Antibody Fv variants against methylated-DNA--protein-cysteine methyltransferase

The target was methylated-DNA--protein-cysteine methyltransferase, with the sequence: MTKFTEDVLEIIKMIPSGKVMTYGQIAALANNPRGARQVSRILHSMSGKHNLPWHRVINSKGTISLTGEPGYIQAEMLSGEGIDVINKKIDLKKHLYKFD

The starting antibody Fv was: VH: EVQLLESGGGLVQPGGSLRLSCAASGFTIKDSYISWVRQAPGKGLEWVSSIVSFMGSIYYADSVKGRFTISRDNSKNTLYLQMNSLRAEDTAVYYCARAGPSKGKTNHVFYVWGQGTTVTVSS VL: QAVLTQPASLSASPGASASLTCTLRSGINVGKKAIYWYQQKPGSPPQYLLRYLSDSNKQQGSGVPSRFSGSKDASANAGILLISGLQSEDEADYYCMIMEDNLFVFGGGTKLTVL

In silico complex, binder last:
């Protein structure tokens, strides 16, 4: 497993309930600012094995990119954590996690 | 129309094993968030396990971790619960329940429930 | 300490209102949790009633009468299910539920009797 992948997994595991991060934000923190698509692939391939809070990762526009029923399920998981999700959109000013 | 049908319940001795099935129709299990919820006689609801099929995420209640395994077979559109090392306190009606879309709504909860299948663990 | 606490029973007259409480343990802020409500009649599976996060983020289950409503009492750290204009068919068990750390947790349930 690459260093980038290890770092991405650690960063995602740290996202607290009620907060979100973007794919690009995670990629940048893992020292590959162009790696947003790799973050998405890691989420889809490794969330089950590593019990990742994948639902807390959204795109830079503050929207859920999953289509169909999976997208609505992600919205409900976020709503269950007290995040206001309207039409798959989250207010990043309110809910973005700033990793210190 | 969305339906869930549980089967595989029965009488089993302590320490025994049983596999429950939940046949889904009207939706595709591979894109779903499905759970097992149980209810002991005269008692309340207890969540047991969930699978988010499209992400492969699996969750268990502490009371069943290490003994129960949730799984699915997408080709049969069926959810399973493998129950090992059964105890008297596992005696319950077992429901499968879908956290899925409500028609015309964006937020989803345990909206669809099956009729349940009864598991009795007794000497 | 139980995660969710509901009174075991409640009685009210037809036409009156019933207020069913769901109290979260200390350490969980009701203001940050969507509260889900279910009705269960004898011999039947539970049925979804509604969920309440806030007045701007709530959902009524399909076919659930408007006399069922959700709210919160922040001072009591509790979710509230209000049933107004009680009818005999409202006699049932009522459960609240929340998501906590990606796990679902049910309250112990309240048996509502309509006399």
């Amino acid at each position: 497993m690459t260093k980038f992948t290890e770092d991405v997994l650690e960063i995602i595991k740290m996202i607290p309930s009620g907060k979100v991060m973007t794919y690009g934000q995670i990629a940048a923190l893992a020292n590959n600012p162009r790696g947003a698509r790799q973050v998405s692939r890691i989420l889809h391939s490794m969330s089950g094995k590593h019990n990742l809070p994948w639902h807390r990762v959204i795109n830079s526009k503050g929207t859920i990119s999953l289509t169909g029923e999976p997208g609505y399920i992600q919205a409900e998981m976020l709503s269950g954590e007290g995040i206001d999700v309207i039409n798959k959109k989250i207010d990043l000013k309110k809910h973005l996690y700033k990793f210190d | 129309e969305v339906q869930l049908l549980e089967s595989g319940g029965g009488l089993v001795q302590p320490g025994g094993s049983l596999r429950l099935s939940c046949a889904a129709s009207g939706f595709t299990i591979k894109d779903s968030y499905i759970s097992w919820v149980r209810q002991a006689p005269g008692k309340g609801l207890e969540w047991v396990s969930s699978i988010v099929s499209f992400m492969g995420s699996i969750y268990y209640a502490d009371s069943v971790k290490g003994r129960f395994t949730i799984s699915r077979d997408n080709s049969k559109n069926t959810l399973y619960l493998q129950m090992n090392s059964l105890r008297a306190e596992d005696t319950a009606v077992y429901y499968c329940a879908r956290a899925g879309p409500s028609k015309g709504k964006t937020n989803h909860v345990f909206y669809v429930w099956g009729q349940g299948t009864t598991v009795t663990v007794s000497s | 300490q139980a995660v969710l606490t509901q009174p075991a029973s409640l009685s009210a007259s037809p036409g009156a209102s019933a207020s069913l409480t769901c109290t979260l343990r200390s350490g969980i802020n009701v203001g940050k949790k969507a509260i889900y409500w279910y009705q269960q009649k004898p011999g039947s599976p539970p049925q979804y009633l509604l969920r309440y996060l806030s007045d701007s983020n709530k959902q009524q289950g399909s076919g659930v009468p408007s006399r069922f409503s959700g709210s919160k009492d922040a001072s009591a750290n509790a979710g509230i299910l209000l049933i107004s204009g009680l009818q005999s068919e409202d006699e049932a068990d009522y459960y609240c539920m929340i998501m906590e750390d990606n796990l679902f947790v049910f309250g112990g349930g309240t048996k509502l009797t309509v006399l």

All structures and effects on binding reported here were computed, and none was measured.

The first step introduced Leu53Tyr into CDR-L2 of the light chain (each chain is numbered sequentially), and the variant ranked about level with the starting design. Leucine had rested against target Gly82, whereas tyrosine hydrogen-bonded to that residue's backbone. Light Lys33 also gained a hydrogen bond to the backbone of target Gly80. Trading nonpolar contact for polar bonds apparently brought no net benefit, and the starting design remained the incumbent.

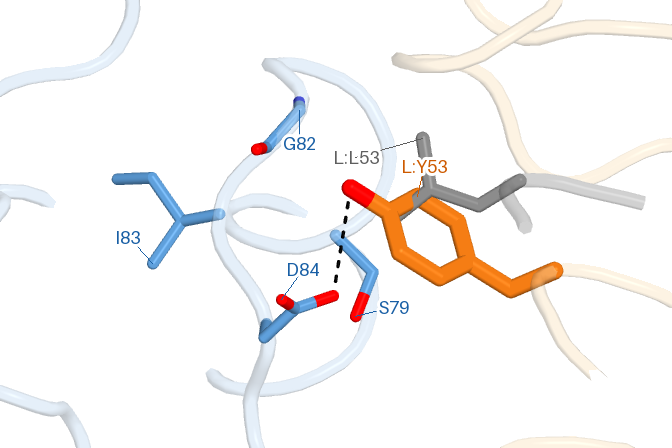
Light Leu53Tyr, with the old side chain in gray, the new one in orange, and target Ser79, Gly82, Ile83 and Asp84 in blue. These views use one predicted model apiece and draw its polar contacts as dashes; a bond that most other predictions lack is treated as absent in the text.

Light Asn57Asp, also in CDR-L2, left predicted binding essentially unchanged and was not kept. Asparagine had hydrogen-bonded to target Asp84, but aspartate, which lacks the amide donor and shares that partner's charge, found no lasting contact. Heavy Asp31 also lost its contact with target Pro70, and light Lys32 its backbone hydrogen bond to target Gly82. The contacts did not explain why these losses were tolerated.

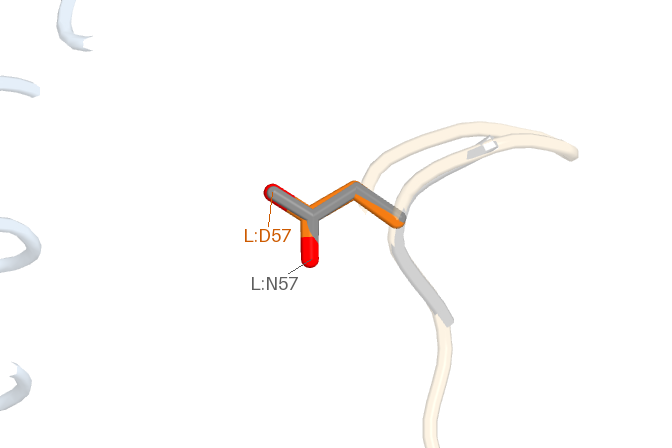
Light Asn57Asp, with the old binder laid onto the new pose and no target residue near enough to draw.

Heavy Tyr33Leu, in CDR-H1, ranked higher and became the incumbent. Tyrosine had lain across Ile73 and Met77, a turn apart on a target helix, while leucine contacted only Ile73. An aliphatic side chain is a reasonable partner for this hydrophobic surface, but the reduced contact did not by itself account for the predicted gain.

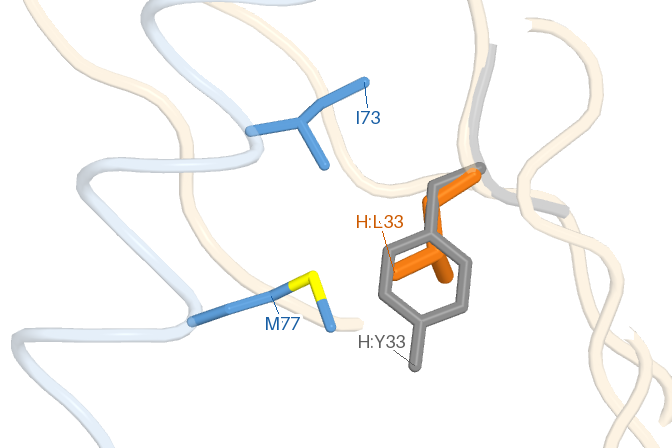
Heavy Tyr33Leu beside target Ile73 and Met77.

With heavy Ser57Ile, in CDR-H2, the Fv was predicted to bind worse, so serine was retained. In the incumbent, serine only grazed target Ser47, Gly48 and Trp54. Isoleucine pressed against Ser47 and Trp54, and light Ala34 gained contact with target Gly80. The added packing did not help, possibly because a branched hydrocarbon covered polar target groups without offering them hydrogen bonds.

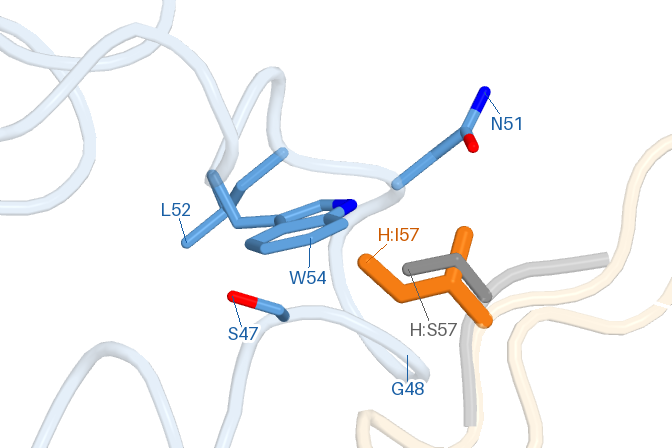
Heavy Ser57Ile among target Ser47, Gly48, Asn51, Leu52 and Trp54.

Heavy His108Gly, in CDR-H3, gave a predicted gain and was carried forward alongside Leu33. Histidine and glycine both made only marginal contact with target Glu76, and the differences lay elsewhere. Light Ala34 and Tyr36 settled against target Gly80, while light Lys32 lost its backbone hydrogen bond to target Gly82. Removing the ring may have relieved crowding or freed the loop's backbone, letting the neighbouring light chain sit more closely on the helix.

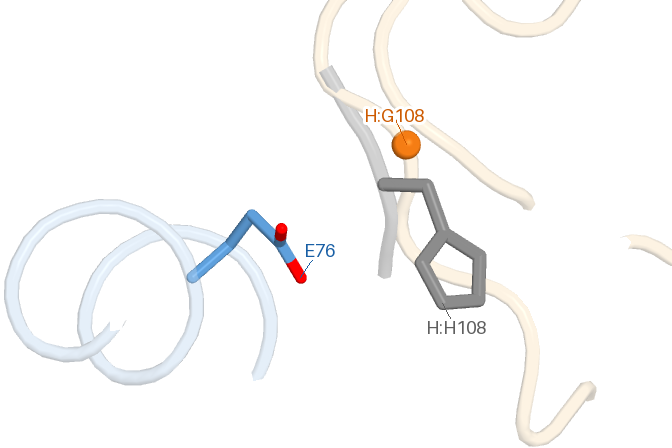
Heavy His108Gly next to target Glu76.

In the same loop, heavy Ser102Val made no appreciable difference to the ranking and was set aside. Neither serine nor valine held a stable contact with the target, so the added hydrophobic surface presumably had nothing to bury itself against.

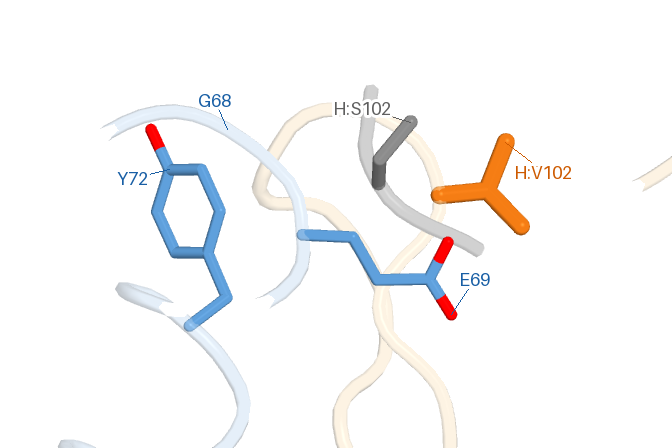
Heavy Ser102Val with target Gly68, Glu69 and Tyr72.

Heavy Val52Asp, in CDR-H2, was predicted to diminish binding and was rejected. Valine had packed against target Trp54, and aspartate kept that contact while adding a hydrogen bond to it. However, heavy Phe54 left target Pro70 and Ile73 for Leu43, His44 and Ser47, and heavy Met55 lost its backbone hydrogen bond to target Gly48. A charge in this hydrophobic cluster probably cost more, through desolvation and rearrangement of its neighbours, than the new bond returned.

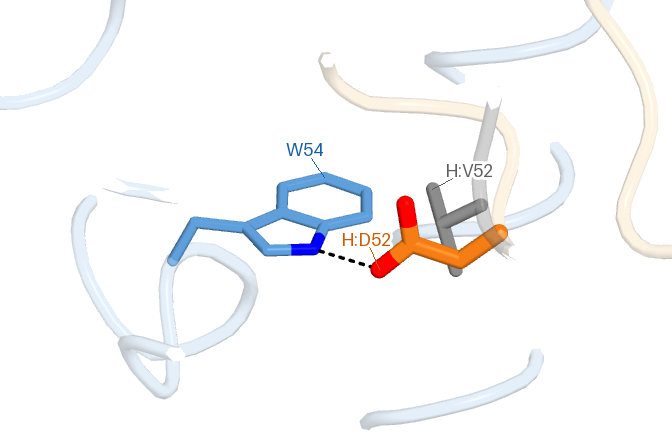
Heavy Val52Asp beside target Trp54.

The next step, heavy Asp31Ala in CDR-H1, ranked on a par with the incumbent and did not replace it. Alanine lay against target Pro70 as aspartate had, which suggested that this contact did not need the carboxylate.

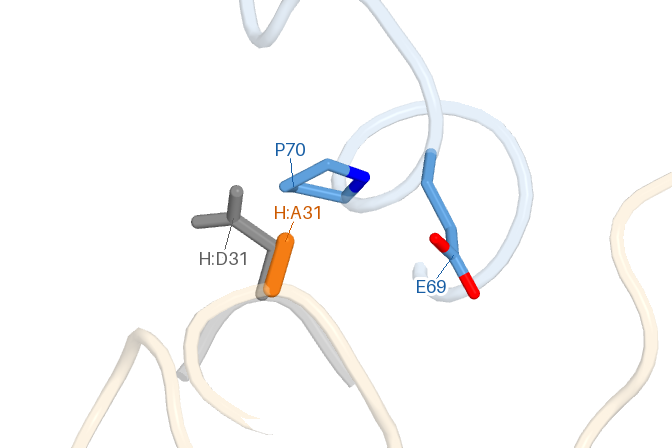
Heavy Asp31Ala with target Glu69 and Pro70.

Heavy Leu33Tyr restored the starting residue, now in the presence of heavy Gly108, and predicted binding stayed about the same. Tyrosine again reached target Met77 as well as Ile73, and light Asp101 gained a salt bridge to target Arg56. Leucine was kept, but its earlier advantage appeared to depend on the surrounding sequence rather than on a fixed preference of this patch.

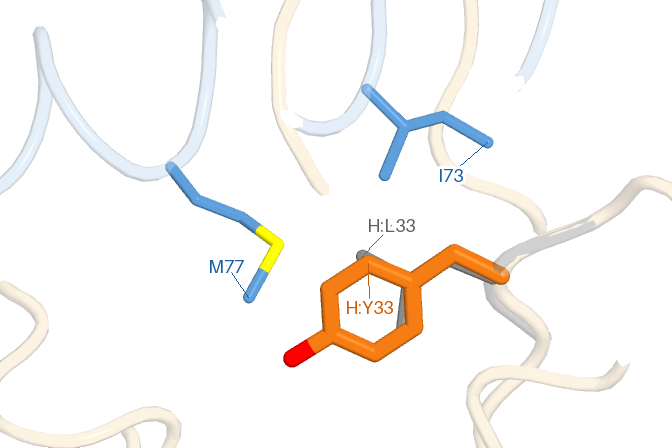
Heavy Leu33Tyr beside target Ile73 and Met77.

Light Lys32Ser, in CDR-L1, was predicted to be neutral and was not adopted. The backbone hydrogen bond from this position had already gone, and both residues merely brushed target Glu81 and Gly82. Lysine had formed no salt bridge with the glutamate, which may be why its charge was dispensable.

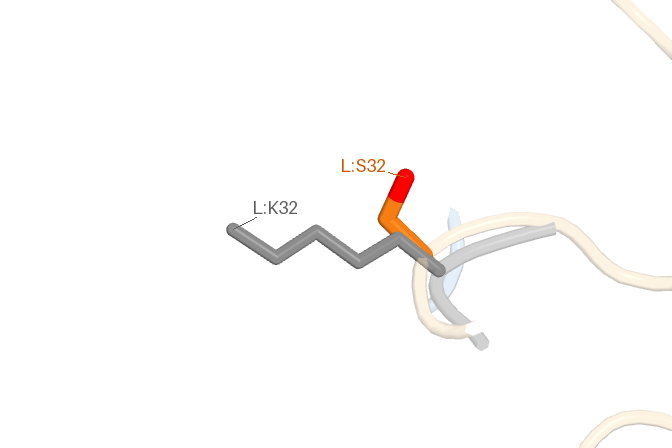
Light Lys32Ser, with no target residue close enough to be shown.

After light Asn102Asp, in CDR-L3, the ranking was much the same, and the incumbent stood. Asparagine had only skimmed target His55, Arg56 and Glu81. Aspartate formed a salt bridge with Arg56 but also brought its negative charge near Glu81. On this surface of mixed charge, attraction and repulsion plausibly cancelled.

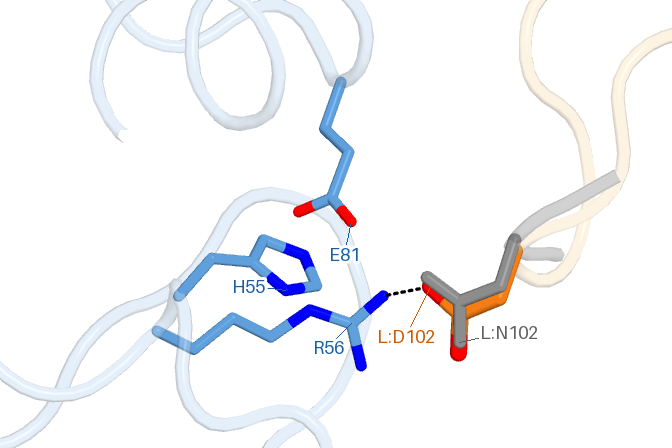
Light Asn102Asp among target His55, Arg56 and Glu81.

Heavy Ser32Thr, in CDR-H1, produced neither a predicted gain nor a loss, and serine stayed. In the incumbent, serine hydrogen-bonded to target Glu69. Threonine, despite also carrying a hydroxyl, made only a glancing contact with target Ile73. A new bond between the backbones of light Ala34 and target Gly80 may have made up for the missing one.

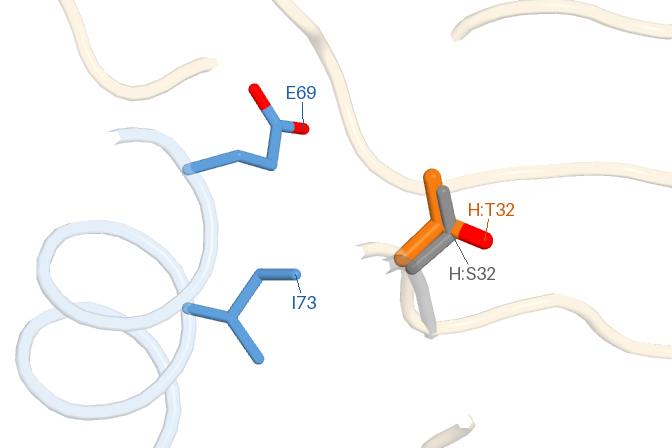
Heavy Ser32Thr with target Glu69 and Ile73.

Heavy Gly100Pro, in CDR-H3, ranked about even with the incumbent and was not taken up. Glycine had no persistent target contact, and proline only just reached target Glu69. Light Met99 gained packing against target Glu76, while light Tyr36 lost its contact with target Gly80. The more restricted backbone seemed to redistribute contacts along the helix without improving the overall fit.

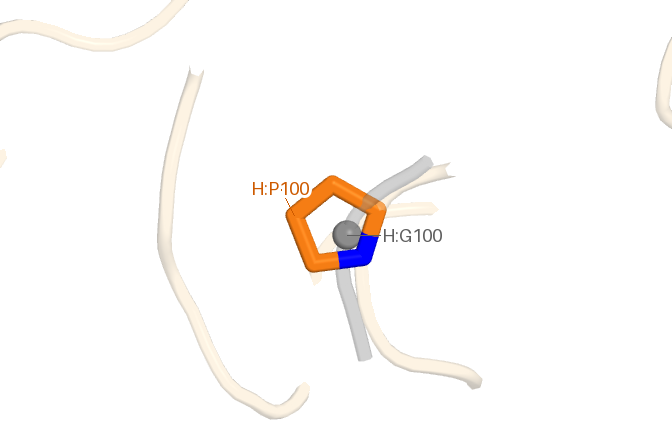
Heavy Gly100Pro, with no target residue within drawing distance.

Heavy Ser57Asn, in CDR-H2, was predicted to boost binding and joined Leu33 and Gly108 in the incumbent. Serine had been in faint contact with target Ser47, Gly48, Leu52 and Trp54, whereas asparagine hydrogen-bonded to Ser47 and to the backbone of Leu52. Backbone hydrogen bonds also appeared from heavy Ile58 to target Asn51 and from heavy Asn107 to target Glu76. Taken with the isoleucine result, this suggested a site that rewarded polar reach: serine was too short to engage these partners, isoleucine could not bond to them, and the amide had both the length and the chemistry.

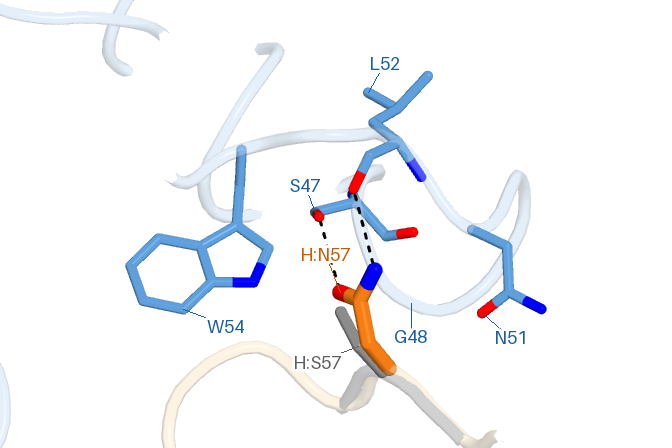
Heavy Ser57Asn among target Ser47, Gly48, Asn51, Leu52 and Trp54.

Heavy Thr106Asp, in CDR-H3, was predicted to bind about as well as the new incumbent and was not retained. Threonine had nestled against target Ala75 and Glu76 and hydrogen-bonded to the latter. Aspartate made no consistent contact, as might be expected of a carboxylate near a glutamate. The level ranking implied that threonine contributed less than its contacts suggested.

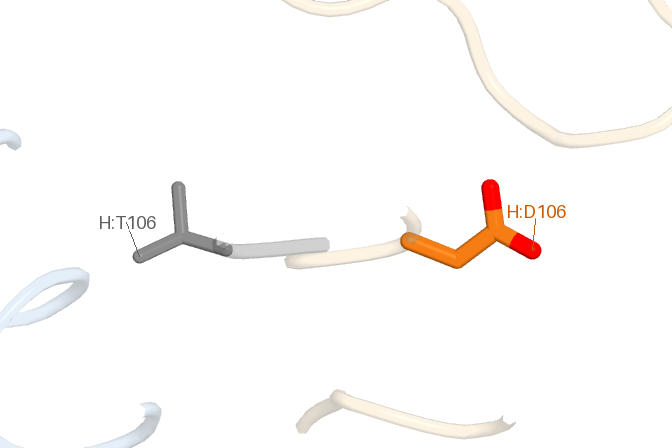
Heavy Thr106Asp, with the old binder superposed on the new pose and no target residue near enough to draw.

Heavy Gly56Lys, in CDR-H2, had no clear effect on predicted binding, and glycine was kept. Either residue made only slight contact with target Gly48, so the long charged side chain gained no partner. The backbone hydrogen bonds from heavy Ile58 to target Asn51 and from heavy Asn107 to target Glu76 disappeared, which suggested that they were not the main source of the predicted gain from heavy Asn57.

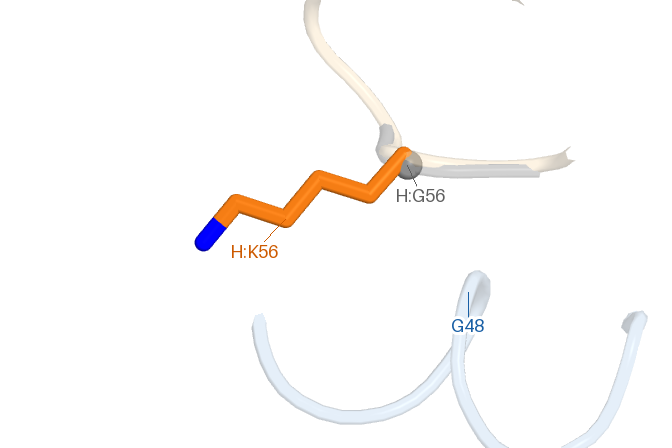
Heavy Gly56Lys next to target Gly48.

The ranking held steady with heavy Thr106Pro, in CDR-H3, and the mutation was not carried forward. Proline leaned on target Tyr72 in place of threonine's contacts with Ala75 and Glu76. Heavy Met55 lost contact with target Leu43, and the hydrogen bonds from heavy Asn107 to target Glu76 and from light Asn57 to target Asp84 were also lost. As with aspartate, the result pointed to a permissive position, though the contacts did not show why these further losses went unpenalized.

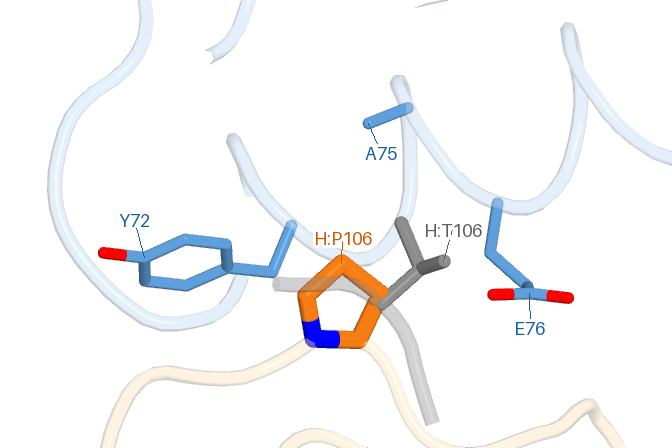
Heavy Thr106Pro with target Tyr72, Ala75 and Glu76.

Heavy Asp31Phe, in CDR-H1, ranked roughly equal to the incumbent, which stayed in place. Phenylalanine contacted target Pro70, as aspartate had, and reached nothing further. Acidic, small and aromatic residues had thus fared alike, consistent with a contact that depended little on side-chain identity.

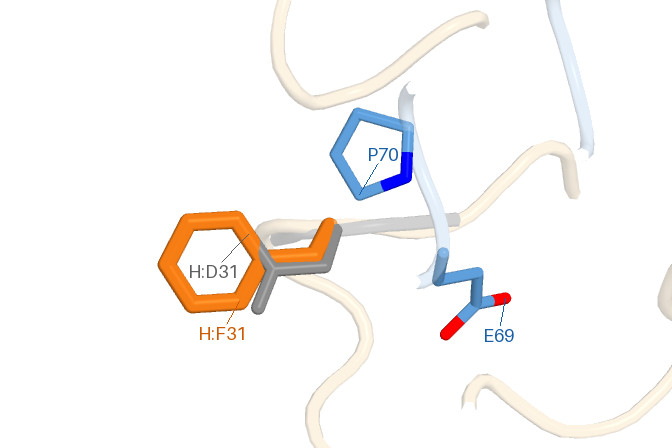
Heavy Asp31Phe with target Glu69 and Pro70.

The best design overall carried heavy Tyr33Leu + Ser57Asn + His108Gly and an unchanged light chain. It ranked far higher than the starting design, and its interface was predicted with confidence. Its sequence was: VH: EVQLLESGGGLVQPGGSLRLSCAASGFTIKDSLISWVRQAPGKGLEWVSSIVSFMGNIYYADSVKGRFTISRDNSKNTLYLQMNSLRAEDTAVYYCARAGPSKGKTNGVFYVWGQGTTVTVSS VL: QAVLTQPASLSASPGASASLTCTLRSGINVGKKAIYWYQQKPGSPPQYLLRYLSDSNKQQGSGVPSRFSGSKDASANAGILLISGLQSEDEADYYCMIMEDNLFVFGGGTKLTVL

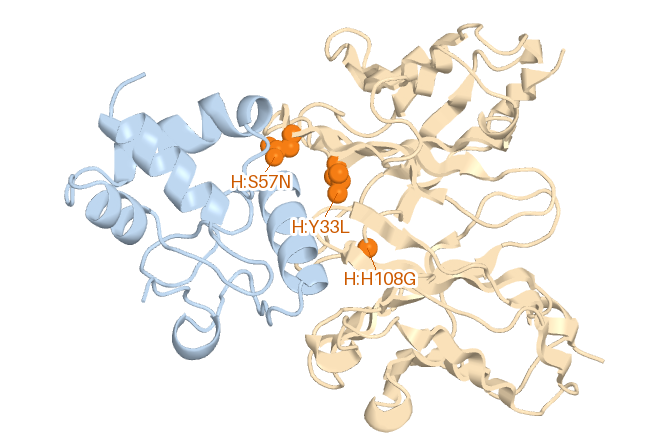
The whole final complex, with the target in pale blue, the binder in pale orange and the side chains that differ from the start as orange spheres.

Against this target, the predictions favored a hydrophobic heavy-chain centre bordered by well-placed polar groups. Heavy Val52, Phe54 and Met55 gathered on target Trp54, with Phe54 extending to Pro70 and Ile73. Heavy Leu33 also covered Ile73, although tyrosine served about as well once Gly108 was present. Beside this cluster, heavy position 57 did best with an amide able to bond to target Ser47 and the Leu52 backbone. Near target Glu76, glycine was preferred to histidine at heavy position 108, and in the final model its backbone hydrogen-bonded to that glutamate. Light Tyr36 and Arg51 also engaged Glu76, heavy Arg98 paired with target Glu69, and light Met99 lay on target Met77 and Gly80. These residues, like heavy Phe54 and Met55, were never varied, so their importance was inferred from the modelled contacts alone.

The predictions disfavored a negative charge at heavy position 52 and a branched hydrophobic side chain at heavy position 57. They were largely indifferent to the mutations tried at heavy positions 31, 32, 56, 100, 102 and 106 and in the light chain, including a salt bridge placed next to a like charge. Overall, they favored matching each side chain's size and polarity to the local target surface over simply adding contacts.